# Mutating a minibinder against a bacterial pyrophosphokinase

The target is bacterial 2-amino-4-hydroxy-6-hydroxymethyldihydropteridine pyrophosphokinase.

Target sequence: MFEFYLSLGSNLGDRLLNLRKAIKHLSLYKENNEEIIFIEEVSSVYESSPIPSSDQPNFFNIILRIKSKIEPIDLLDIIKIIELDFGRDLSHKNQPRIIDIDIIFVRYYENHILIEPNEYGGRLEVPHPRAHQRAFVLMPLLEIDSDIIHPLIHKTIKEIFINLEKQEILKLGSISY

Starting binder: MTEIERLKAEYEKLIREAVAFEGKDFDDPEDEEKHLEEHSKILEKIVKVLRKIRKAEKEAAAQ

The predicted pose of the binder on its target:
Amino acid sequence: MFEFYLSLGSNLGDRLLNLRKAIKHLSLYKENNEEIIFIEEVSSVYESSPIPSSDQPNFFNIILRIKSKIEPIDLLDIIKIIELDFGRDLSHKNQPRIIDIDIIFVRYYENHILIEPNEYGGRLEVPHPRAHQRAFVLMPLLEIDSDIIHPLIHKTIKEIFINLEKQEILKLGSISY
Amino acid sequence: MTEIERLKAEYEKLIREAVAFEGKDFDDPEDEEKHLEEHSKILEKIVKVLRKIRKAEKEAAAQ
Repeated sequence: MFEFYLSLGSNLGDRLLNLRKAIKHLSLYKENNEEIIFIEEVSSVYESSPIPSSDQPNFFNIILRIKSKIEPIDLLDIIKIIELDFGRDLSHKNQPRIIDIDIIFVRYYENHILIEPNEYGGRLEVPHPRAHQRAFVLMPLLEIDSDIIHPLIHKTIKEIFINLEKQEILKLGSISY
Repeated sequence: MTEIERLKAEYEKLIREAVAFEGKDFDDPEDEEKHLEEHSKILEKIVKVLRKIRKAEKEAAAQ
């Protein structure tokens, strides 16, 4: 089975409810009446400022660790359709997103999977190309897997976070789903 | 119409169905879970069609 680390964020509406709905929607996905996606760990909720800085509300962020036999590209398709369910109008490019779900890391039998951007026409890159620059990814990730090593940078997430430029982020507490 | 064109048309239909199947307000958790279960059924169909499209396109490119 694959192991996926997903970053979930919400900055509109009931942000906790949106995160809970997204977790539940992932866990309810079935193929041929079989459960496919298994939620293994959920981080605490963190509050962060938008990046880049803007008028938008602060985000609530979590990291999920999931297990699934689903291929990374198929999981991306599931994610994109779940994100659409939270949206109301696809015609507006500047429409804020109620939920964002990103694939950060993929492992297979505890070995990192690398996916180059050109493999799927730029749709999927693993590790996520900017995760190592984002406190709202690194802090919840440290909570659930403190010793994980970034497979391209060859440093622990802790080492990367210590050297990160200051970003406004606050741990809020646990989430139920 | 080719198989790929037929599959892409089915994908377009399923996307429209998923977008039209938007819940409005869910004050009741039971109504919310029911929406997610129904949406997941549409989602399974979409994922399966997308797999077929990718497979057909890969085979066409391989000649």

All structures and binding effects described here come from a prediction model, not from experiments.

## The second helix and its surroundings

The first variant is E44N. In the binder's second helix, E44 rests against target E31 and hydrogen bonds to the backbone of target N32. Computationally, the variant binds less well than its parent, the starting design, which stays in place. N44 still touches target E31 but now bonds to Y29 and the K30 backbone, and binder K48 loses its bond to target N32. The shorter side chain may hold this target loop in a less useful way.

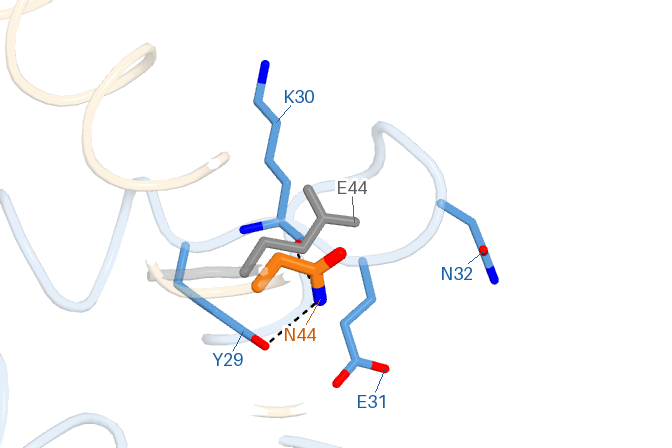
E44N beside target Y29, K30, E31 and N32, with the old side chain gray, the new one orange and target residues blue. Here and below, any dashes link polar atoms that lie close in one sampled model; some don't hold up in repeat predictions, and the text doesn't count them.

Next come F21Y and S40G together. Binder F21, in the first helix, has no consistent target contact, while S40, in the second, grazes target H25, L28 and Y29. The predicted effect on binding is unfavorable. Y21 finds no steady partner either, and G40 only brushes target Y29. Glycine could weaken the helix, or tyrosine could disturb the binder's own packing, but the contacts don't settle it.

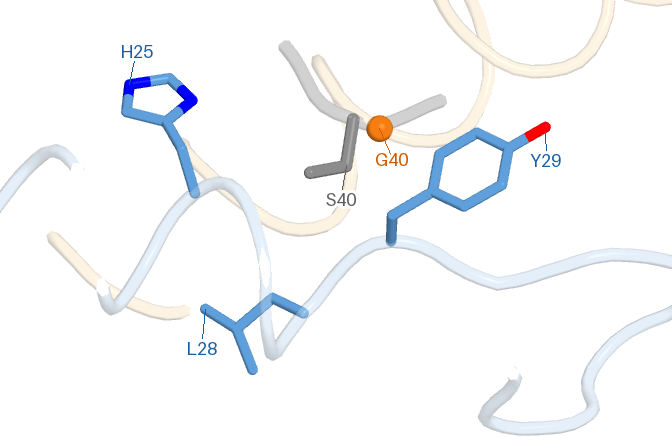
S40G with target H25, L28 and Y29.

V47N and K48Y change neighbors in the second helix. V47 sits against target Y29 and I78, and K48 hydrogen bonds to target N32. The modelled grip loosens sharply. The binder can no longer be placed with confidence, so there are no new contacts to interpret. A polar amide facing a hydrophobic patch is a plausible cause, though the bulky tyrosine could contribute too.

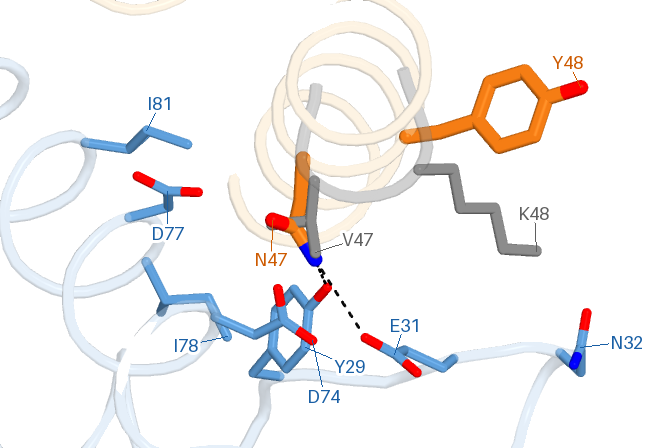
V47N and K48Y with target residues including Y29, N32 and I78.

H39Y alters a second-helix histidine that lies against target H25 and D85 and hydrogen bonds to the former. We'd expect binding on par with the parent's, so the mutation isn't kept. Y39 touches the same residues and moves its hydrogen bond to D85, which looks like an even trade.

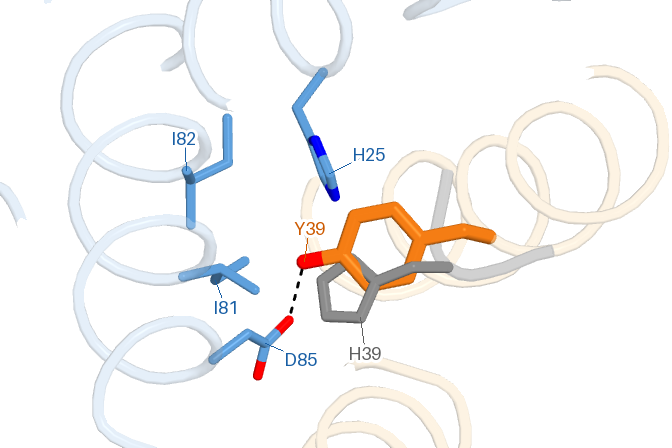
H39Y among target H25, I81, I82 and D85.

E32D and L50I sit toward opposite ends of the second helix, where E32 contacts target K21 and L50 contacts target D77. With both in place, binding drops, per the model. D32 forms a salt bridge with K21 and I50 still meets D77, while binder E22 stops packing against target R88. These contacts don't clearly explain the loss. Both new residues favor helices less than those they replace, which might outweigh the added salt bridge.

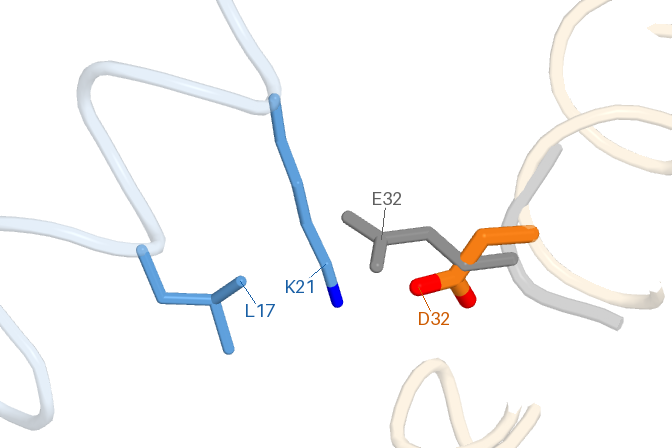
E32D near target L17 and K21.

H39W, again made on the starting design, replaces the histidine that touches target H25 and D85. In the computation, this binder compares favorably with the parent, and it becomes the new parent. W39 gives up the hydrogen bond to H25 but keeps both neighbors and also reaches target I81 and I82. The larger indole probably helps by covering hydrophobic surface that neither histidine nor tyrosine packs against.

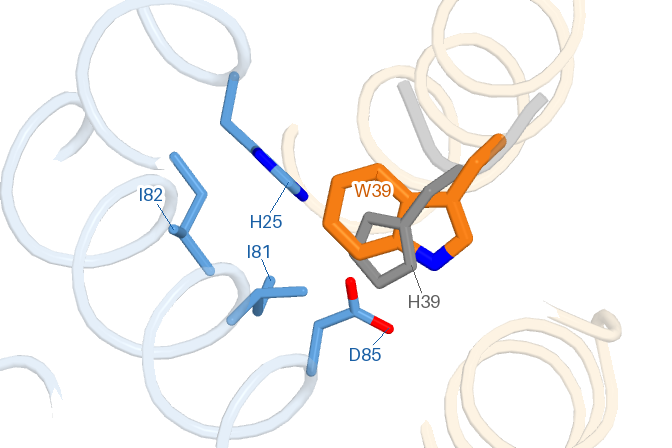
H39W among target H25, I81, I82 and D85.

## The target's acidic patch and neighboring surfaces

On the H39W parent, the next variant combines I15Y and R51H. I15, in the first helix, leans on target L84. R51, in the second, forms salt bridges with target E31 and D74. The predicted effect is strongly unfavorable. Y15 still meets L84, but H51 hardly reaches D74 and makes neither bridge. Histidine is shorter and mostly neutral, so lost charge pairing is a likely cause, although this variant can't separate the two mutations.

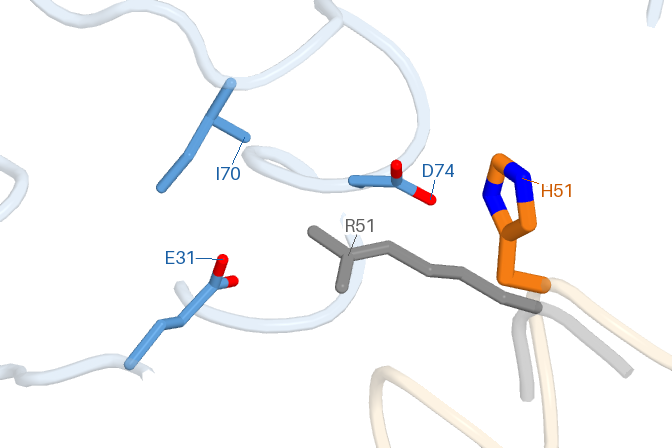
R51H with target E31, I70 and D74.

S40M replaces a serine that, in this parent, hydrogen bonds to the backbone of target L28. The computed grip neither tightens nor loosens, and serine stays. M40 lies across target H25, L28 and Y29, so the added packing may simply offset the lost hydrogen bond.

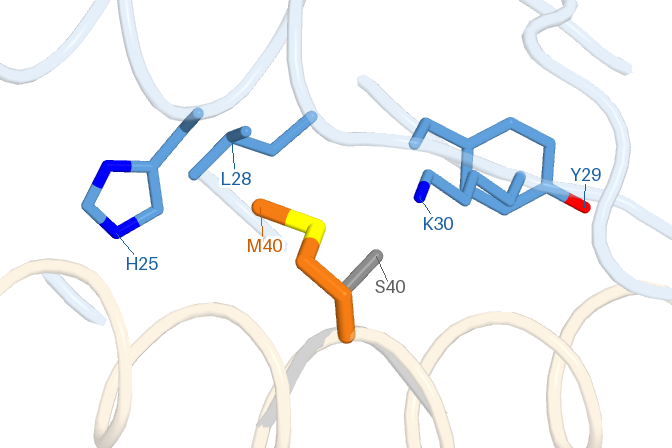
S40M beside target H25, L28, Y29 and K30.

E44Q and R51L each remove a charge. E44 contacts target E31 and the N32 backbone, and R51 pairs with target E31 and D74. We'd expect binding to be much weaker than the parent's. The binder shifts on the target, with Q44 resting on target Y29 and K30 and L51 only skimming D74. Leucine offers the carboxylates no polar partner, which probably matters, but the change at position 44 may share the blame.

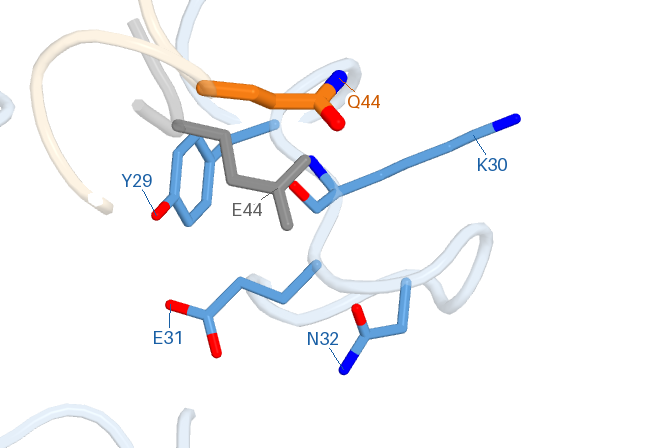
E44Q with target Y29, K30, E31 and N32.

Another variant pairs G23T with R51H. G23 is in the binder's loop and has no lasting target contact, while R51 bridges target E31 and D74. Binding falls steeply, per the model. T23 makes only glancing contact with target H25, D85 and D89. H51 does hydrogen bond to D74 here, but the salt bridges are gone. Since both R51H variants fare badly, suspicion falls on the mutation they share.

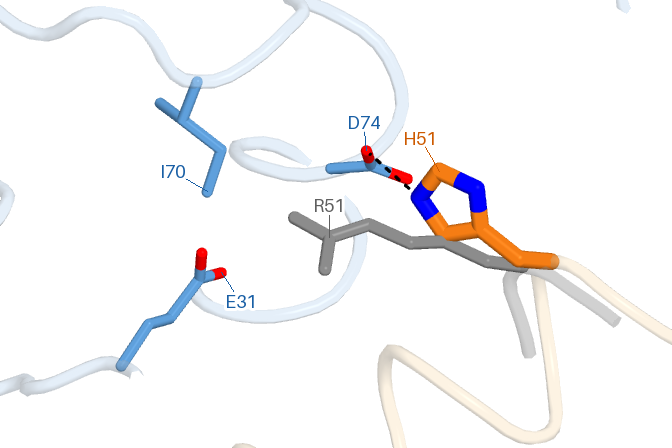
R51H beside target E31, I70 and D74.

R51Q changes only that arginine, the partner of target E31 and D74. Computationally, the variant binds far less well than the parent. Q51 touches and hydrogen bonds to D74 but makes no salt bridge, and the bond from binder K48 to target N32 disappears, as it does with histidine and leucine. This isolates position 51. A neutral hydrogen bond donor apparently can't replace a long, positive side chain that spans both acids.

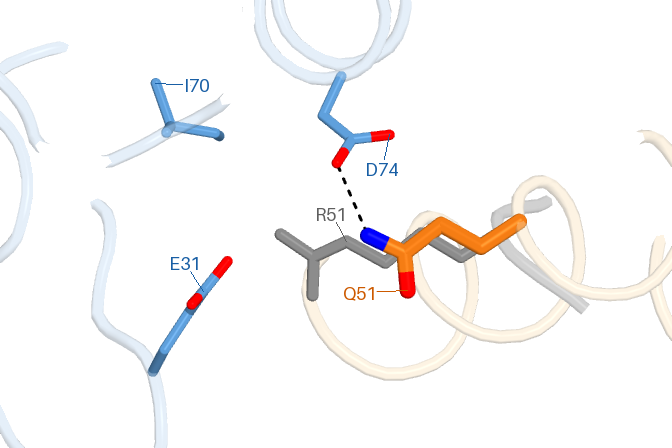
R51Q with target E31, I70 and D74.

## The first helix, the loop and the middle of the interface

I15V and F21L both shrink first-helix side chains. I15 contacts target L84, and F21 has no regular partner on the target. The predicted effect is very unfavorable, so H39W remains the parent. V15 just brushes target I81 and L84, and L21 makes no steady contact. Looser packing at L84 may be responsible, or F21 may support the binder's fold. Neither mutation is tested alone.

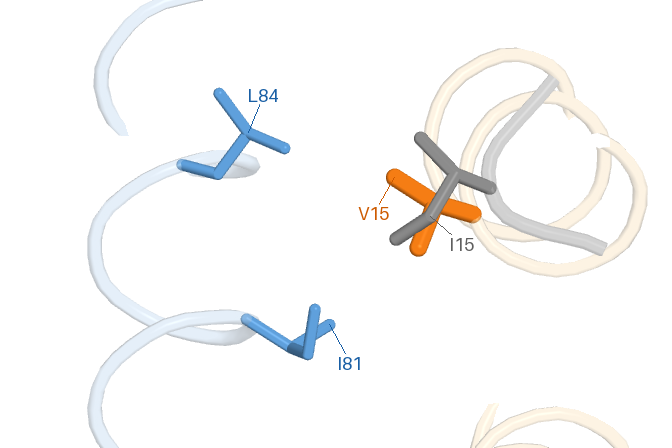
I15V near target I81 and L84.

E22R and L36I come next. E22, in the binder's loop, has no stable target contact in this parent, and L36, in the second helix, nestles against target K24, H25 and L28. The modelled grip tightens, and both mutations join H39W in the parent. I36 keeps the same partners, while R22 lies along target L84, D85 and G87. Binder V19 also gains contact with L84, and the backbone of binder G23 hydrogen bonds to D85. Swapping a negative charge for a positive one near D85 plausibly lets the loop settle closer, but L36I could contribute as well.

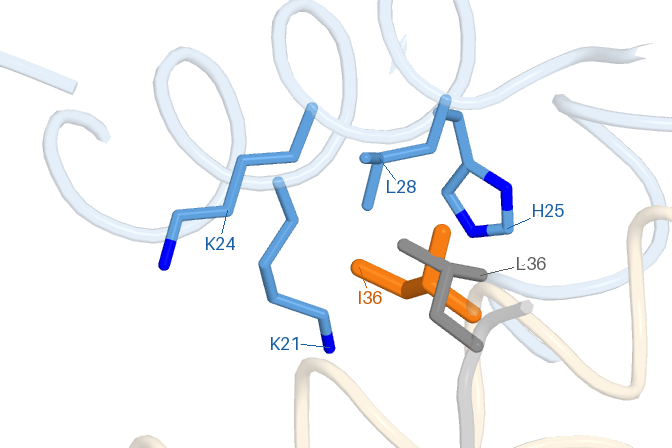
L36I with target K21, K24, H25 and L28.

S40G is now made alone, removing a serine that here hydrogen bonds to the backbone of target K30. We'd expect binding to match the parent's, and the mutation isn't carried forward. G40 has only a faint contact with target Y29, so the serine's bond seems dispensable. This hints that F21Y caused the earlier paired loss, though the parents differ.

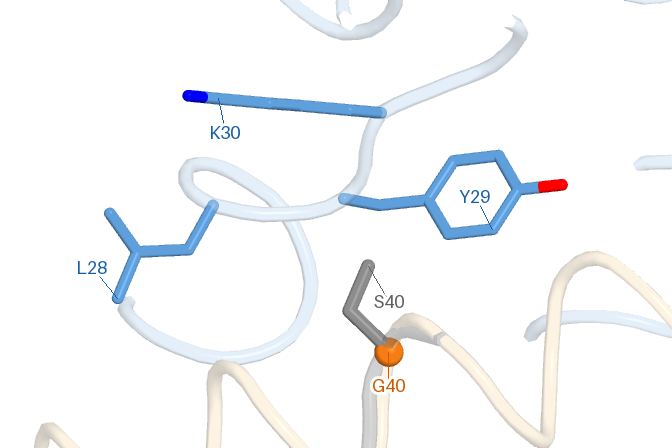
S40G beside target L28, Y29 and K30.

L43A trims a second-helix leucine surrounded by target Y29, I78, I81 and I82. Binding holds steady, per the model, and the parent is retained. A43 still touches Y29 and I81. Binder W39 picks up target Y29 and I82 while giving up L84 and a bond to the I81 backbone, so the tryptophan may partly cover for the missing leucine.

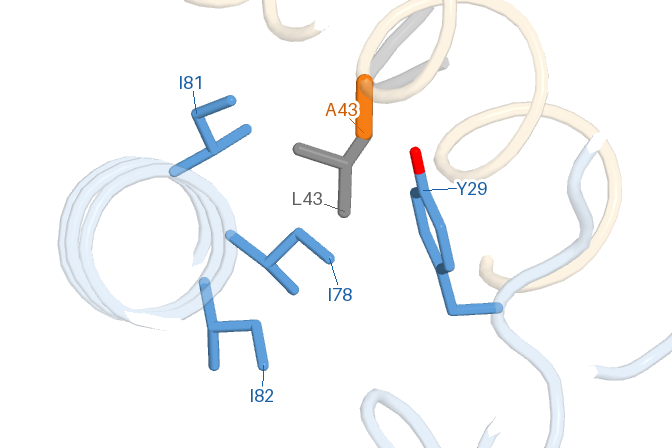
L43A among target Y29, I78, I81 and I82.

L43Y and I46T change that same leucine and a nearby isoleucine that rests on target I81. The computed binding compares very poorly with the parent's. Y43 hydrogen bonds to target H25 and keeps Y29, I81 and I82 but loses I78, while T46 still meets I81. Elsewhere, binder V19 and E33 lose their contacts with target L84 and L28, respectively. Extra bulk at 43, or new hydroxyls against a hydrophobic surface, could explain the result, and either mutation may be responsible.

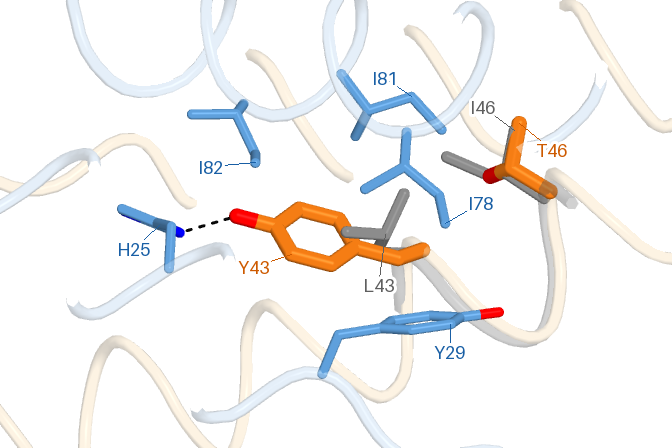
L43Y and I46T with target H25, Y29, I78, I81 and I82.

## The interface as a whole

The best design carries E22R, L36I and H39W. It is predicted to bind far better than the starting binder, with a confidently modelled interface.

Final sequence: MTEIERLKAEYEKLIREAVAFRGKDFDDPEDEEKHIEEWSKILEKIVKVLRKIRKAEKEAAAQ

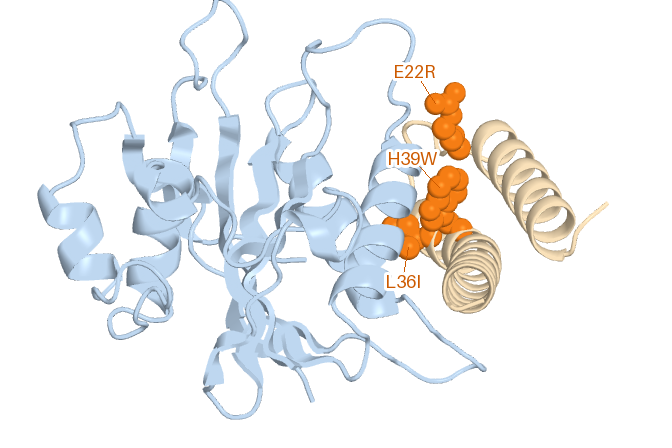
The final complex, with the target pale blue, the binder pale orange and the E22R, L36I and H39W side chains as orange spheres.

The predictions favor a binder that covers the target's hydrophobic surface around I81 and answers the nearby acids with positive charge. The clearest evidence, from single mutations, supports a large aromatic tryptophan at binder position 39 and an arginine at 51 that bridges target E31 and D74. Glutamate is also preferred over asparagine at 44, beside the target's loop. Arginine at 22, near target D85, and isoleucine at 36, against target L28, are favored as a pair.

Binder position 40 tolerates methionine or glycine, and 43 tolerates alanine, with no predicted gain. Above all, the predictions argue against neutral replacements for R51. With less certainty, because the mutations come in pairs, they favor keeping binder I15 and F21 and avoiding polar groups at 43, 46 and 47, where the target presents a largely hydrophobic face.